# Shaping a nanobody against a hydrogenase expression/formation protein

The target was a hydrogenase expression/formation protein from Betaproteobacteria, or possibly one domain of it.

Target sequence: MPDDLDEREAPLVRRLATLHGCAWVDGASHDDFVARAGDQVLFFTGDTVRFPECLDVAVVLPELQRAFPGRFGVGVVRRGDEDAIARRWGSQRWPSLVFVRDGQYVGTLSGMMDWTDYLARVAALLDTPASRPPIPLMGAQSASACH

Starting nanobody, numbered sequentially along the chain: EVQLLESGGGLVQAGDSLRLSCAASGRISDIILNGWFRQAPGKEREFVAAILALSGSTYYADSVKGRFTISRDNAKNTVYLQMNSLKPEDTAIYYCAADKRFFVSLHSRPESWKYWGQGTQVTVSS

Structure prediction before any mutation:
């Protein structure tokens, strides 16, 4: 990974990559990251001024890695590519953790919660069958049960 | 119910050291975050330090980095704050705090932490 620092990426977020085995994910690396076998988690931080709780999620992620060792990889989305990558997964709320399995959407966790709730929610997502992310409303085609 | 009890406050001179203790009792099994806050007269309660119960990772306010050390003795259910190189501006009531959530951000607010001790006075004379 190049040493191109984005000033908008807080030190606590950078520590995920330098100290906790998380990958940086940008537009060029996204497809390879989500295609990795097993469960992968994309971390969308957002702007730290607008979404200050992203720093608390950055602290929670290494603890989740320890609670579920070897169960998922973590990709921290670069601020410059965050909007484009978030659109691919239907993520509209920051900070968020988007769970992907073998390239398919599993689910999203947004916001802060109690530690025991994090454990329960992550355990449930690791057991949930994969699904596709929500599609934009204007592009949605209802099949309608008019049949 | 979680109960927190601080001790170790006092009057010291600038440059001195003090060690504060926070003993926890009650239903503490779900506590994953321990911390210290302080409040000087006429000022808002401010974050000082935090420690994660599982990993032992520590976090500090910029004003105390390199001088203060938070630690935890799991056998005694006690959290410590070692305060070295004390300055008059460190004078405050020090509160220990705990929570089931992580609040080690720049925007961590005292109102978000659930469990609090009664506070212990630290006074640093010049």
């Amino acid at each position: 990974m190049p040493d191109d620092l984005d000033e908008r990426e807080a030190p606590l977020v950078r520590r995920l990559a330098t100290l906790h085995g998380c990958a940086w994910v940008d537009g060029a690396s996204h497809d390879d990251f989500v295609a990795r076998a097993g469960d992968q988690v994309l971390f969308f931080t957002g702007d730290t001024v607008r979404f200050p709780e992203c720093l608390d999620v950055a602290v929670v992620l290494p603890e989740l890695q320890r609670a579920f060792p070897g169960r998922f990889g973590v990709g921290v989305v670069r601020r410059g590519d965050e909007d484009a990558i978030a659109r691919r997964w239907g993520s509209q709320r920051w900070p968020s953790l988007v769970f992907v399995r073998d390239g398919q959407y599993v689910g999203t966790l947004s916001g802060m919660m109690d530690w025991t709730d994090y454990l329960a929610r992550v355990a449930a997502l690791l057991d949930t069958p994969a699904s596709r992310p929500p599609i934009p409303l204007m592009g949605a085609q209802s099949a309608s049960a008019c049949h | 119910e979680v109960q927190l009890l601080e001790s170790g406050g006092g009057l010291v001179q600038a440059g001195d050291s003090l060690r504060l203790s926070c003993a926890a009792s009650g239903r503490i099994s779900d506590i994953i975050l321990n911390g210290w806050f302080r409040q000087a007269p006429g000022k808002e309660r401010e974050f000082v330090a935090a420690i994660l119960a599982l990993s032992g990772s520590t976090y500090y306010a910029d004003s105390v980095k390199g001088r203060f050390t938070i630690s935890r003795d799991n056998a005694k259910n006690t959290v410590y704050l070692q305060m070295n190189s004390l300055k008059p501006e460190d004078t405050a009531i020090y509160y220990c705090a705990a929570d089931k959530r992580f609040f080690v951000s720049l925007h961590s607010r005292p109102e978000s932490w659930k469990y609090w001790g009664q506070g212990t006075q630290v006074t640093v004379s010049s």

All structures and binding effects described here were computed, so however plausible they seem, they remain unmeasured predictions.

## The CDR3 and CDR1 loops

The first design put histidine in place of Phe103 in the nanobody's CDR3, and predicted binding was improved. The starting nanobody had no reliable modelled pose, whereas His103 lay just within reach of the target's Asp56. A polar ring may suit that acidic neighbor better than a phenyl ring, although so faint a contact hardly explains the gain. This design became the current lead.

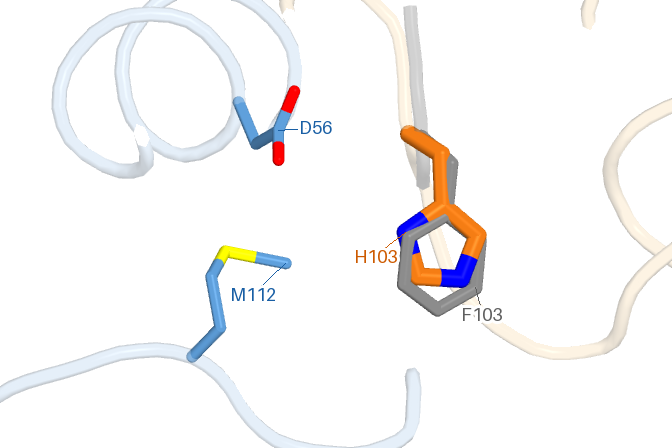
Histidine (orange) in place of the nanobody's Phe103 (gray), with the target's Asp56 and Met112 (blue). Only one of the repeated predictions is pictured each time, with dashes for its possible hydrogen bonds; the description keeps to bonds found in a majority of the models.

Serine in place of Asp30, in CDR1, reduced predicted binding. Both side chains only grazed the target's Thr116, so the contacts offered no explanation. The lead kept its aspartate.

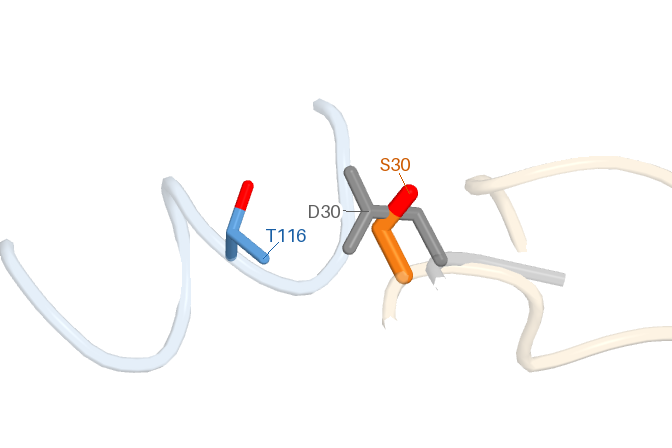
Serine in place of Asp30, with the target's Thr116.

The next design placed valine at two CDR3 positions, Arg101 and Ser105. Predicted binding was reduced, and the model no longer settled on a pose. In the lead, Arg101 rested against the target's Met113 and Asp114 and formed a salt bridge with the latter. Ser105 lay against the target's Leu55 and hydrogen-bonded to its Asp56 through both backbone and side chain. Valine has neither a charge nor a hydroxyl, so either change could have been responsible. Both were discarded.

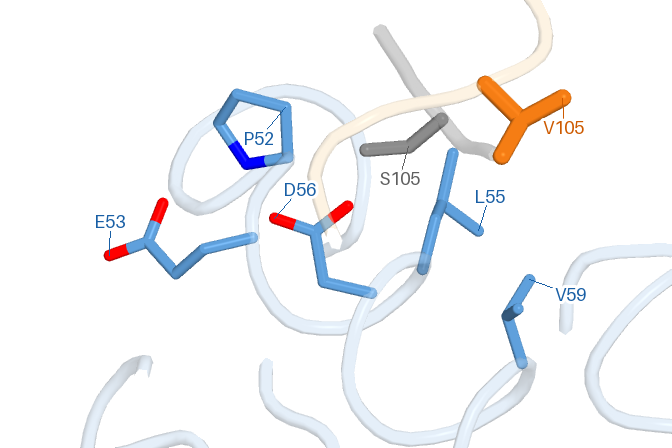
Valine in place of Ser105, with the target's Pro52, Glu53, Leu55, Asp56 and Val59.

With aspartate alone in place of Ser105, predicted binding was reduced relative to the lead. The new residue still touched the target's Leu55, but both hydrogen bonds to the target's Asp56 disappeared. A hydroxyl can donate a hydrogen bond to a carboxylate, whereas a second carboxylate would tend to repel it. Serine was retained.

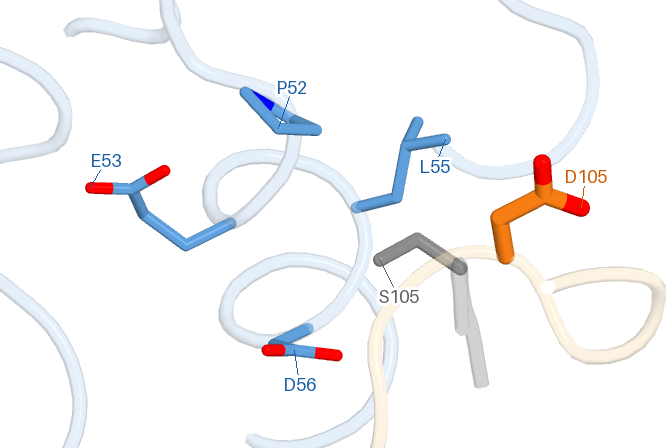
Aspartate in place of Ser105, with the target's Pro52, Glu53, Leu55 and Asp56.

## Around the target's Trp115 and Val59

Tryptophan in place of both Ile32 in CDR1 and Arg109 in CDR3 greatly reduced predicted binding. Ile32 had leaned on the target's Trp115, while Arg109 had no persistent partner on the target. The double variant had no dependable pose. A large indole may have crowded the space beside the target's Trp115, but the two changes could not be separated, and neither was kept.

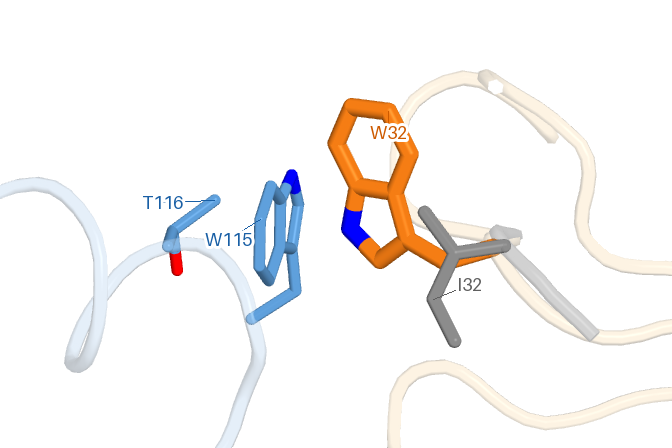
Tryptophan in place of Ile32, with the target's Trp115 and Thr116.

Proline in place of Ile32 left predicted binding essentially unchanged. Its compact, nonpolar ring met the target's Trp115, as isoleucine had. Elsewhere, the nanobody's Leu54 gained contact with the target's Arg66 and Ala67, while its Val104 drew away from the target's Val59 and its Ser105 lost the backbone hydrogen bond to the target's Asp56. These shifts may have cancelled out, and the lead stayed as it was.

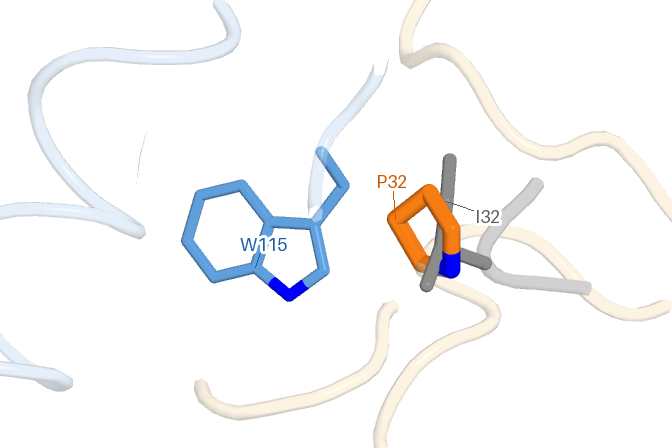
Proline in place of Ile32, with the target's Trp115.

When tryptophan stood in place of Tyr59 in CDR2, predicted binding was about the same. The tyrosine had lain against the target's Leu12 and Val59, whereas the tryptophan made no lasting contact. This suggested that the tyrosine's packing contributed little. The change was not adopted.

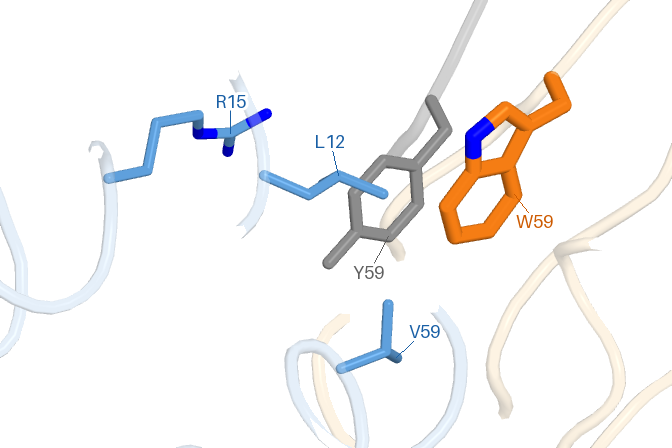
Tryptophan in place of Tyr59, with the target's Leu12, Arg15 and Val59.

Predicted binding was improved by isoleucine in place of Phe102 in CDR3. Both residues nestled among the target's Val59, Val60, Glu63 and Trp115, and in the new design the nanobody's Asp30 also settled against the target's Thr116. Since position 102 kept the same partners, the advantage probably lay in shape: a smaller, branched side chain may have fitted this largely hydrophobic site more comfortably than a flat ring. This design became the current lead.

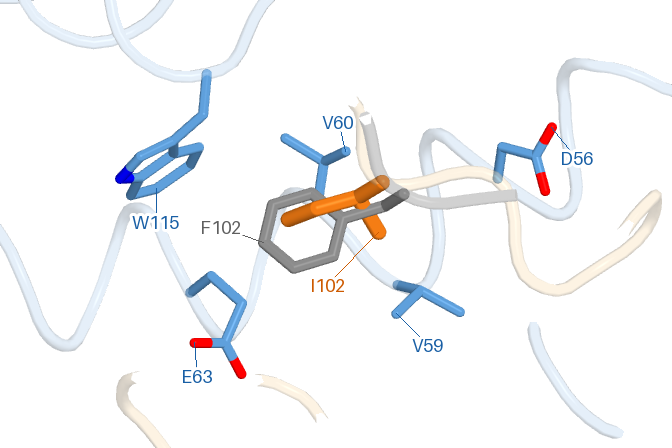
Isoleucine in place of Phe102, with the target's Asp56, Val59, Val60, Glu63 and Trp115.

A design with histidine in place of Lys100, also in CDR3, showed reduced predicted binding. The main-chain hydrogen bond to the backbone of the target's Trp115 survived, and the nanobody's Arg101 even gained contact with the target's Met112. The contacts therefore did not account for the decline, although removing a positive charge near the target's Asp114 was a plausible cause. Lysine stayed.

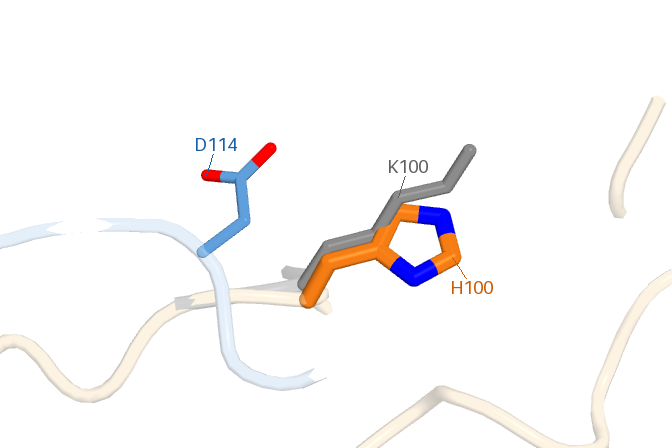
Histidine in place of Lys100, with the target's Asp114.

## Charged residues on the target surface

Alanine in place of Ser55 in CDR2 left predicted binding roughly unchanged. Serine had hydrogen-bonded to the target's Glu63 through backbone and side chain and had touched the target's Arg66. Alanine kept the backbone bond and touched the target's Pro62 instead. Meanwhile, the nanobody's Leu52 reached the target's Val59, its Leu54 gained a backbone hydrogen bond to the target's Glu63, and its Ile102 lost contact with the target's Trp115. The hydroxyl thus appeared dispensable, but with no net gain the lead retained serine.

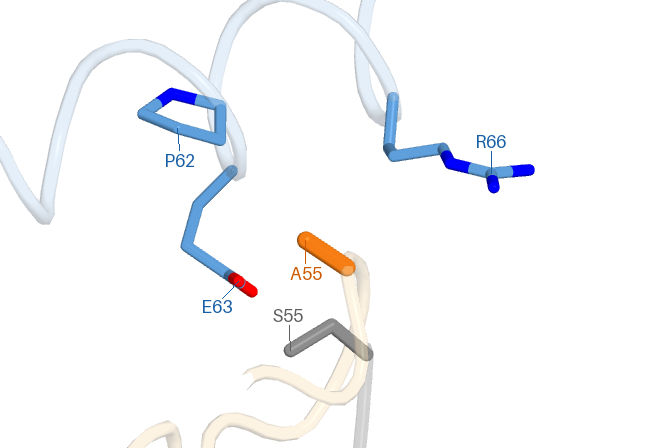
Alanine in place of Ser55, with the target's Pro62, Glu63 and Arg66.

Proline in place of Ile32 was then combined with glutamate in place of Ser57 in CDR2, and predicted binding was improved. Pro32 preserved the contact with the target's Trp115. Whereas Ser57 had merely brushed the target's Glu63, the longer, negatively charged Glu57 formed a salt bridge with the target's Arg15. The nanobody's Leu54 also gained a backbone hydrogen bond to the target's Glu63, and its Lys100 came to rest against the target's Asp114. Proline alone had been neutral in an earlier lead, which hinted at a role for the salt bridge, but glutamate was not tested by itself. Both changes entered the current lead.

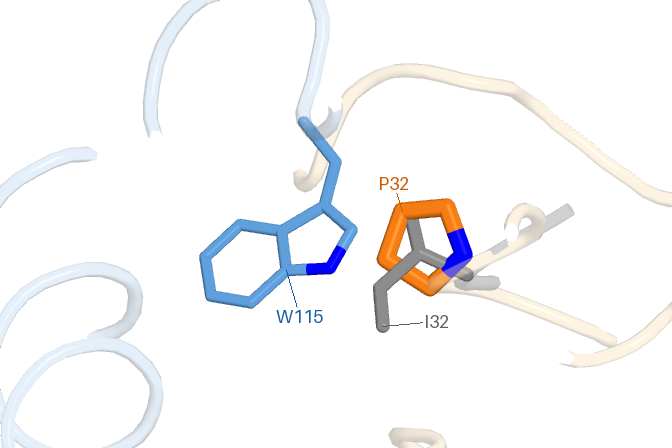
Proline in place of Ile32, with the target's Trp115.

Asparagine in place of Arg101 in CDR3 sharply reduced predicted binding. It still touched the target's Asp114 and hydrogen-bonded to both its backbone and side chain, but the salt bridge and the contact with the target's Met113 were gone. A short, neutral amide apparently could not substitute for arginine's charge and reach, so arginine remained.

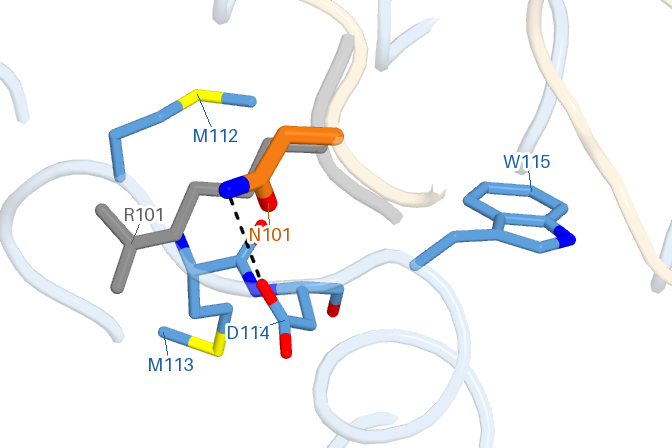
Asparagine in place of Arg101, with the target's Met112, Met113, Asp114 and Trp115.

Two CDR2 changes, tyrosine in place of Ala53 and arginine in place of Leu54, together reduced predicted binding. Ala53 had been at the very edge of the target's Glu63, and tyrosine found no stable partner. Leu54 had fitted against the target's Glu63, Arg66, Ala67 and Trp115, with a backbone hydrogen bond to Glu63. Arginine kept only the contacts with Ala67 and Trp115. A positive charge may have been poorly suited to a site beside the target's Arg66, though the bulky tyrosine could also have disturbed the loop. The pair was dropped.

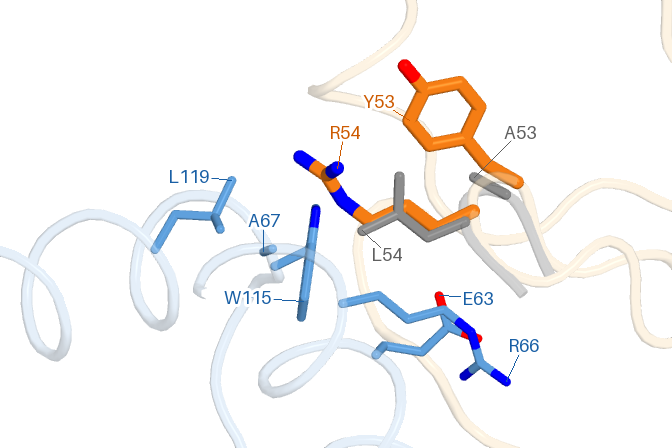
Tyrosine in place of Ala53 and arginine in place of Leu54, with the target's Glu63, Arg66, Ala67, Trp115 and Leu119.

With arginine in place of Ser55 and tyrosine in place of Glu57, predicted binding was greatly reduced. Arg55 formed a salt bridge with the target's Glu63 and a hydrogen bond to the target's His20, but it gave up serine's backbone bond to Glu63 and brought its charge close to the target's Arg66. Tyr57 only skimmed the target's Arg15 and His20, forfeiting glutamate's salt bridge. The nanobody's Leu52 also lost the target's Glu63, and its Leu54 lost both the backbone bond to that residue and contact with the target's Ala67. The new bonds apparently did not make up for the combined disruption, and the lead stood.

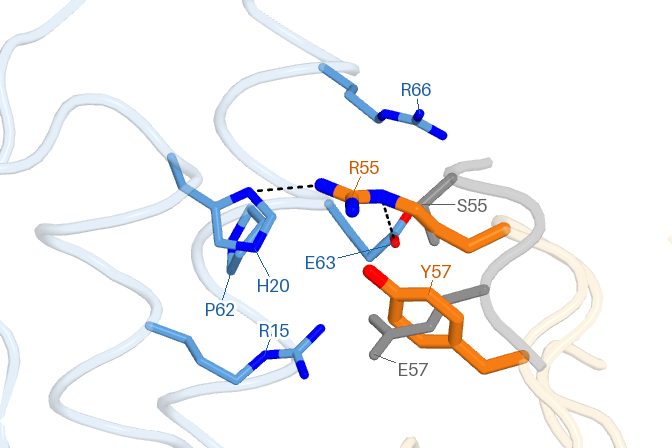
Arginine in place of Ser55 and tyrosine in place of Glu57, with the target's Arg15, His20, Pro62, Glu63 and Arg66.

Pairing arginine in place of Ser55 with methionine in place of Ser105 also greatly reduced predicted binding. Here Arg55 lay along the target's Pro62, Glu63 and Arg66, keeping only the backbone hydrogen bond to Glu63. In CDR3, Met105 spread across the target's Leu12, Pro52, Leu55 and Asp56 and kept the backbone bond to Asp56, but it had no hydroxyl for the side-chain bond. Broader packing evidently did not guarantee a better fit. Arg55 was a suspect in both designs that carried it, though it was never isolated. Neither change was carried forward.

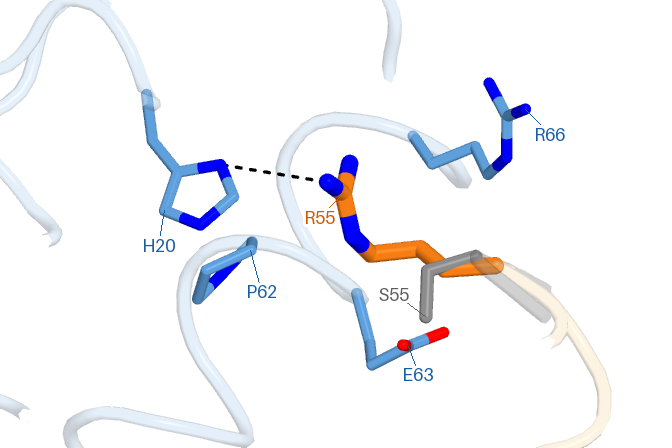
Arginine in place of Ser55, with the target's His20, Pro62, Glu63 and Arg66.

## The target's Asp56 and the interface margins

Alanine in place of Asp99 and threonine in place of Ser105, both in CDR3, improved predicted binding. Neither residue at position 99 contacted the target consistently. Thr105 retained serine's hydrogen bonds to the target's Asp56 and its contact with the target's Leu55, and it also fitted against Asp56 itself. Threonine adds a methyl group while keeping the hydroxyl, which may have made the fit snugger. Removing the charge at position 99 could also have helped, by altering the loop or easing its approach to an acidic surface. The pair was adopted in the current lead.

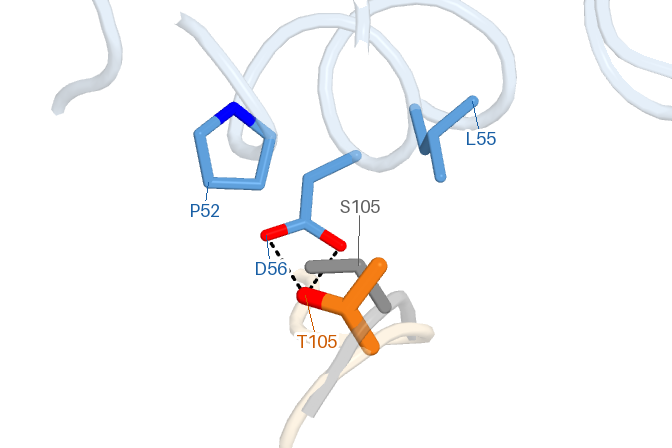
Threonine in place of Ser105, with the target's Pro52, Leu55 and Asp56.

Predicted binding was reduced with proline in place of Ala53 in CDR2 and leucine in place of Val104 in CDR3. Pro53 pressed more closely on the target's Glu63 than alanine had. Leu104, like valine, touched the target's Val59 and hydrogen-bonded to the target's Asp56 through its backbone. The contacts revealed no cause, although proline's rigidity or leucine's extra bulk might have strained a loop. Both changes were set aside.

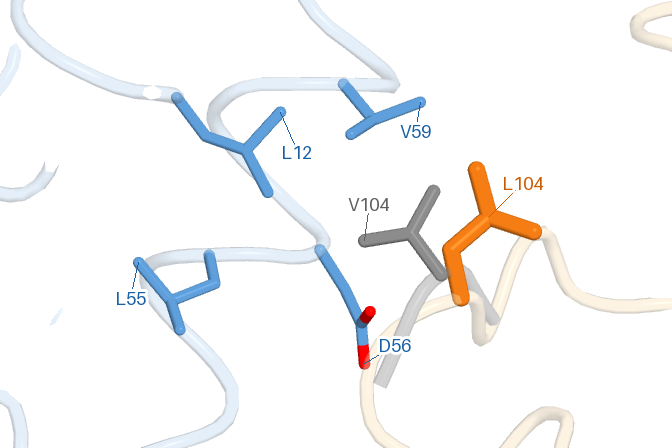
Leucine in place of Val104, with the target's Leu12, Leu55, Asp56 and Val59.

Methionine in place of Asn34 in CDR1, together with arginine in place of Ser112 in CDR3, left predicted binding much as it was. Neither position engaged the target steadily before or after the change, which was consistent with the lack of effect. The lead was kept.

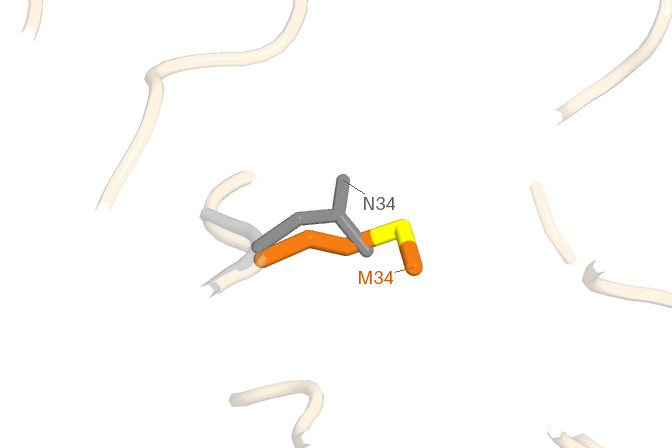
Methionine in place of Asn34, with no target residue near enough to be drawn.

## What the predictions favor

The best design carried Pro32, Glu57, Ala99, Ile102, His103 and Thr105. Its predicted binding was greatly improved over the start, and its interface was modelled with confidence.

Its sequence was: EVQLLESGGGLVQAGDSLRLSCAASGRISDIPLNGWFRQAPGKEREFVAAILALSGETYYADSVKGRFTISRDNAKNTVYLQMNSLKPEDTAIYYCAAAKRIHVTLHSRPESWKYWGQGTQVTVSS

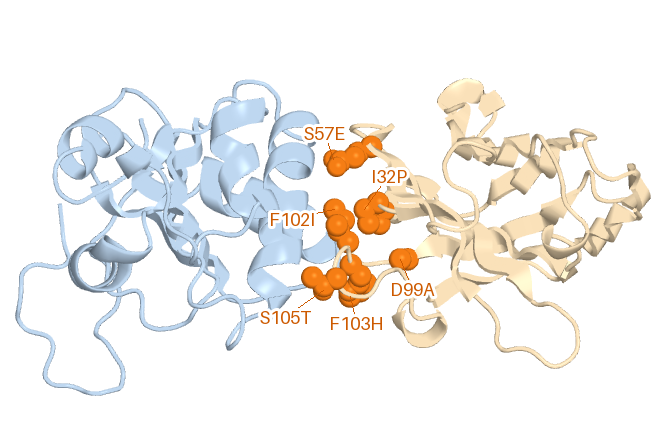
The whole final complex, with the target in pale blue, the nanobody in pale orange and the side chains that differ from the start as orange spheres.

The predictions favored a compact hydrophobic center flanked by well-matched polar groups. In CDR3, that meant branched Ile102 among the target's Val59, Val60, Glu63 and Trp115, with Val104 beside the target's Val59. On one flank, the positive charges of Lys100 and Arg101 both formed salt bridges with the target's Asp114 in the best design, and Lys100 bonded backbone to backbone with the target's Trp115. On the other, a small hydroxyl-bearing residue at position 105 served the target's Asp56. Histidine was preferred to phenylalanine at position 103, for reasons the contacts left unclear.

In CDR2, the favored arrangement had nonpolar Leu52 and Leu54 against the target helix bearing Val59, Glu63 and Ala67, a small residue at position 55 with a backbone bond to the target's Glu63, and acidic Glu57 facing the target's Arg15. In CDR1, proline or isoleucine at position 32 suited the target's Trp115, and aspartate at position 30 outperformed serine beside the target's Thr116.

The predictions argued against removing the positive charge at nanobody position 100 or 101, and against placing an acid at position 105. Less certainly, because these changes came only in pairs, they disfavored tryptophan at position 32, arginine at 54 or 55 near the target's Arg66, and side chains without a hydroxyl at 105. Throughout, matching shape and charge appeared to matter more than simply touching more of the target.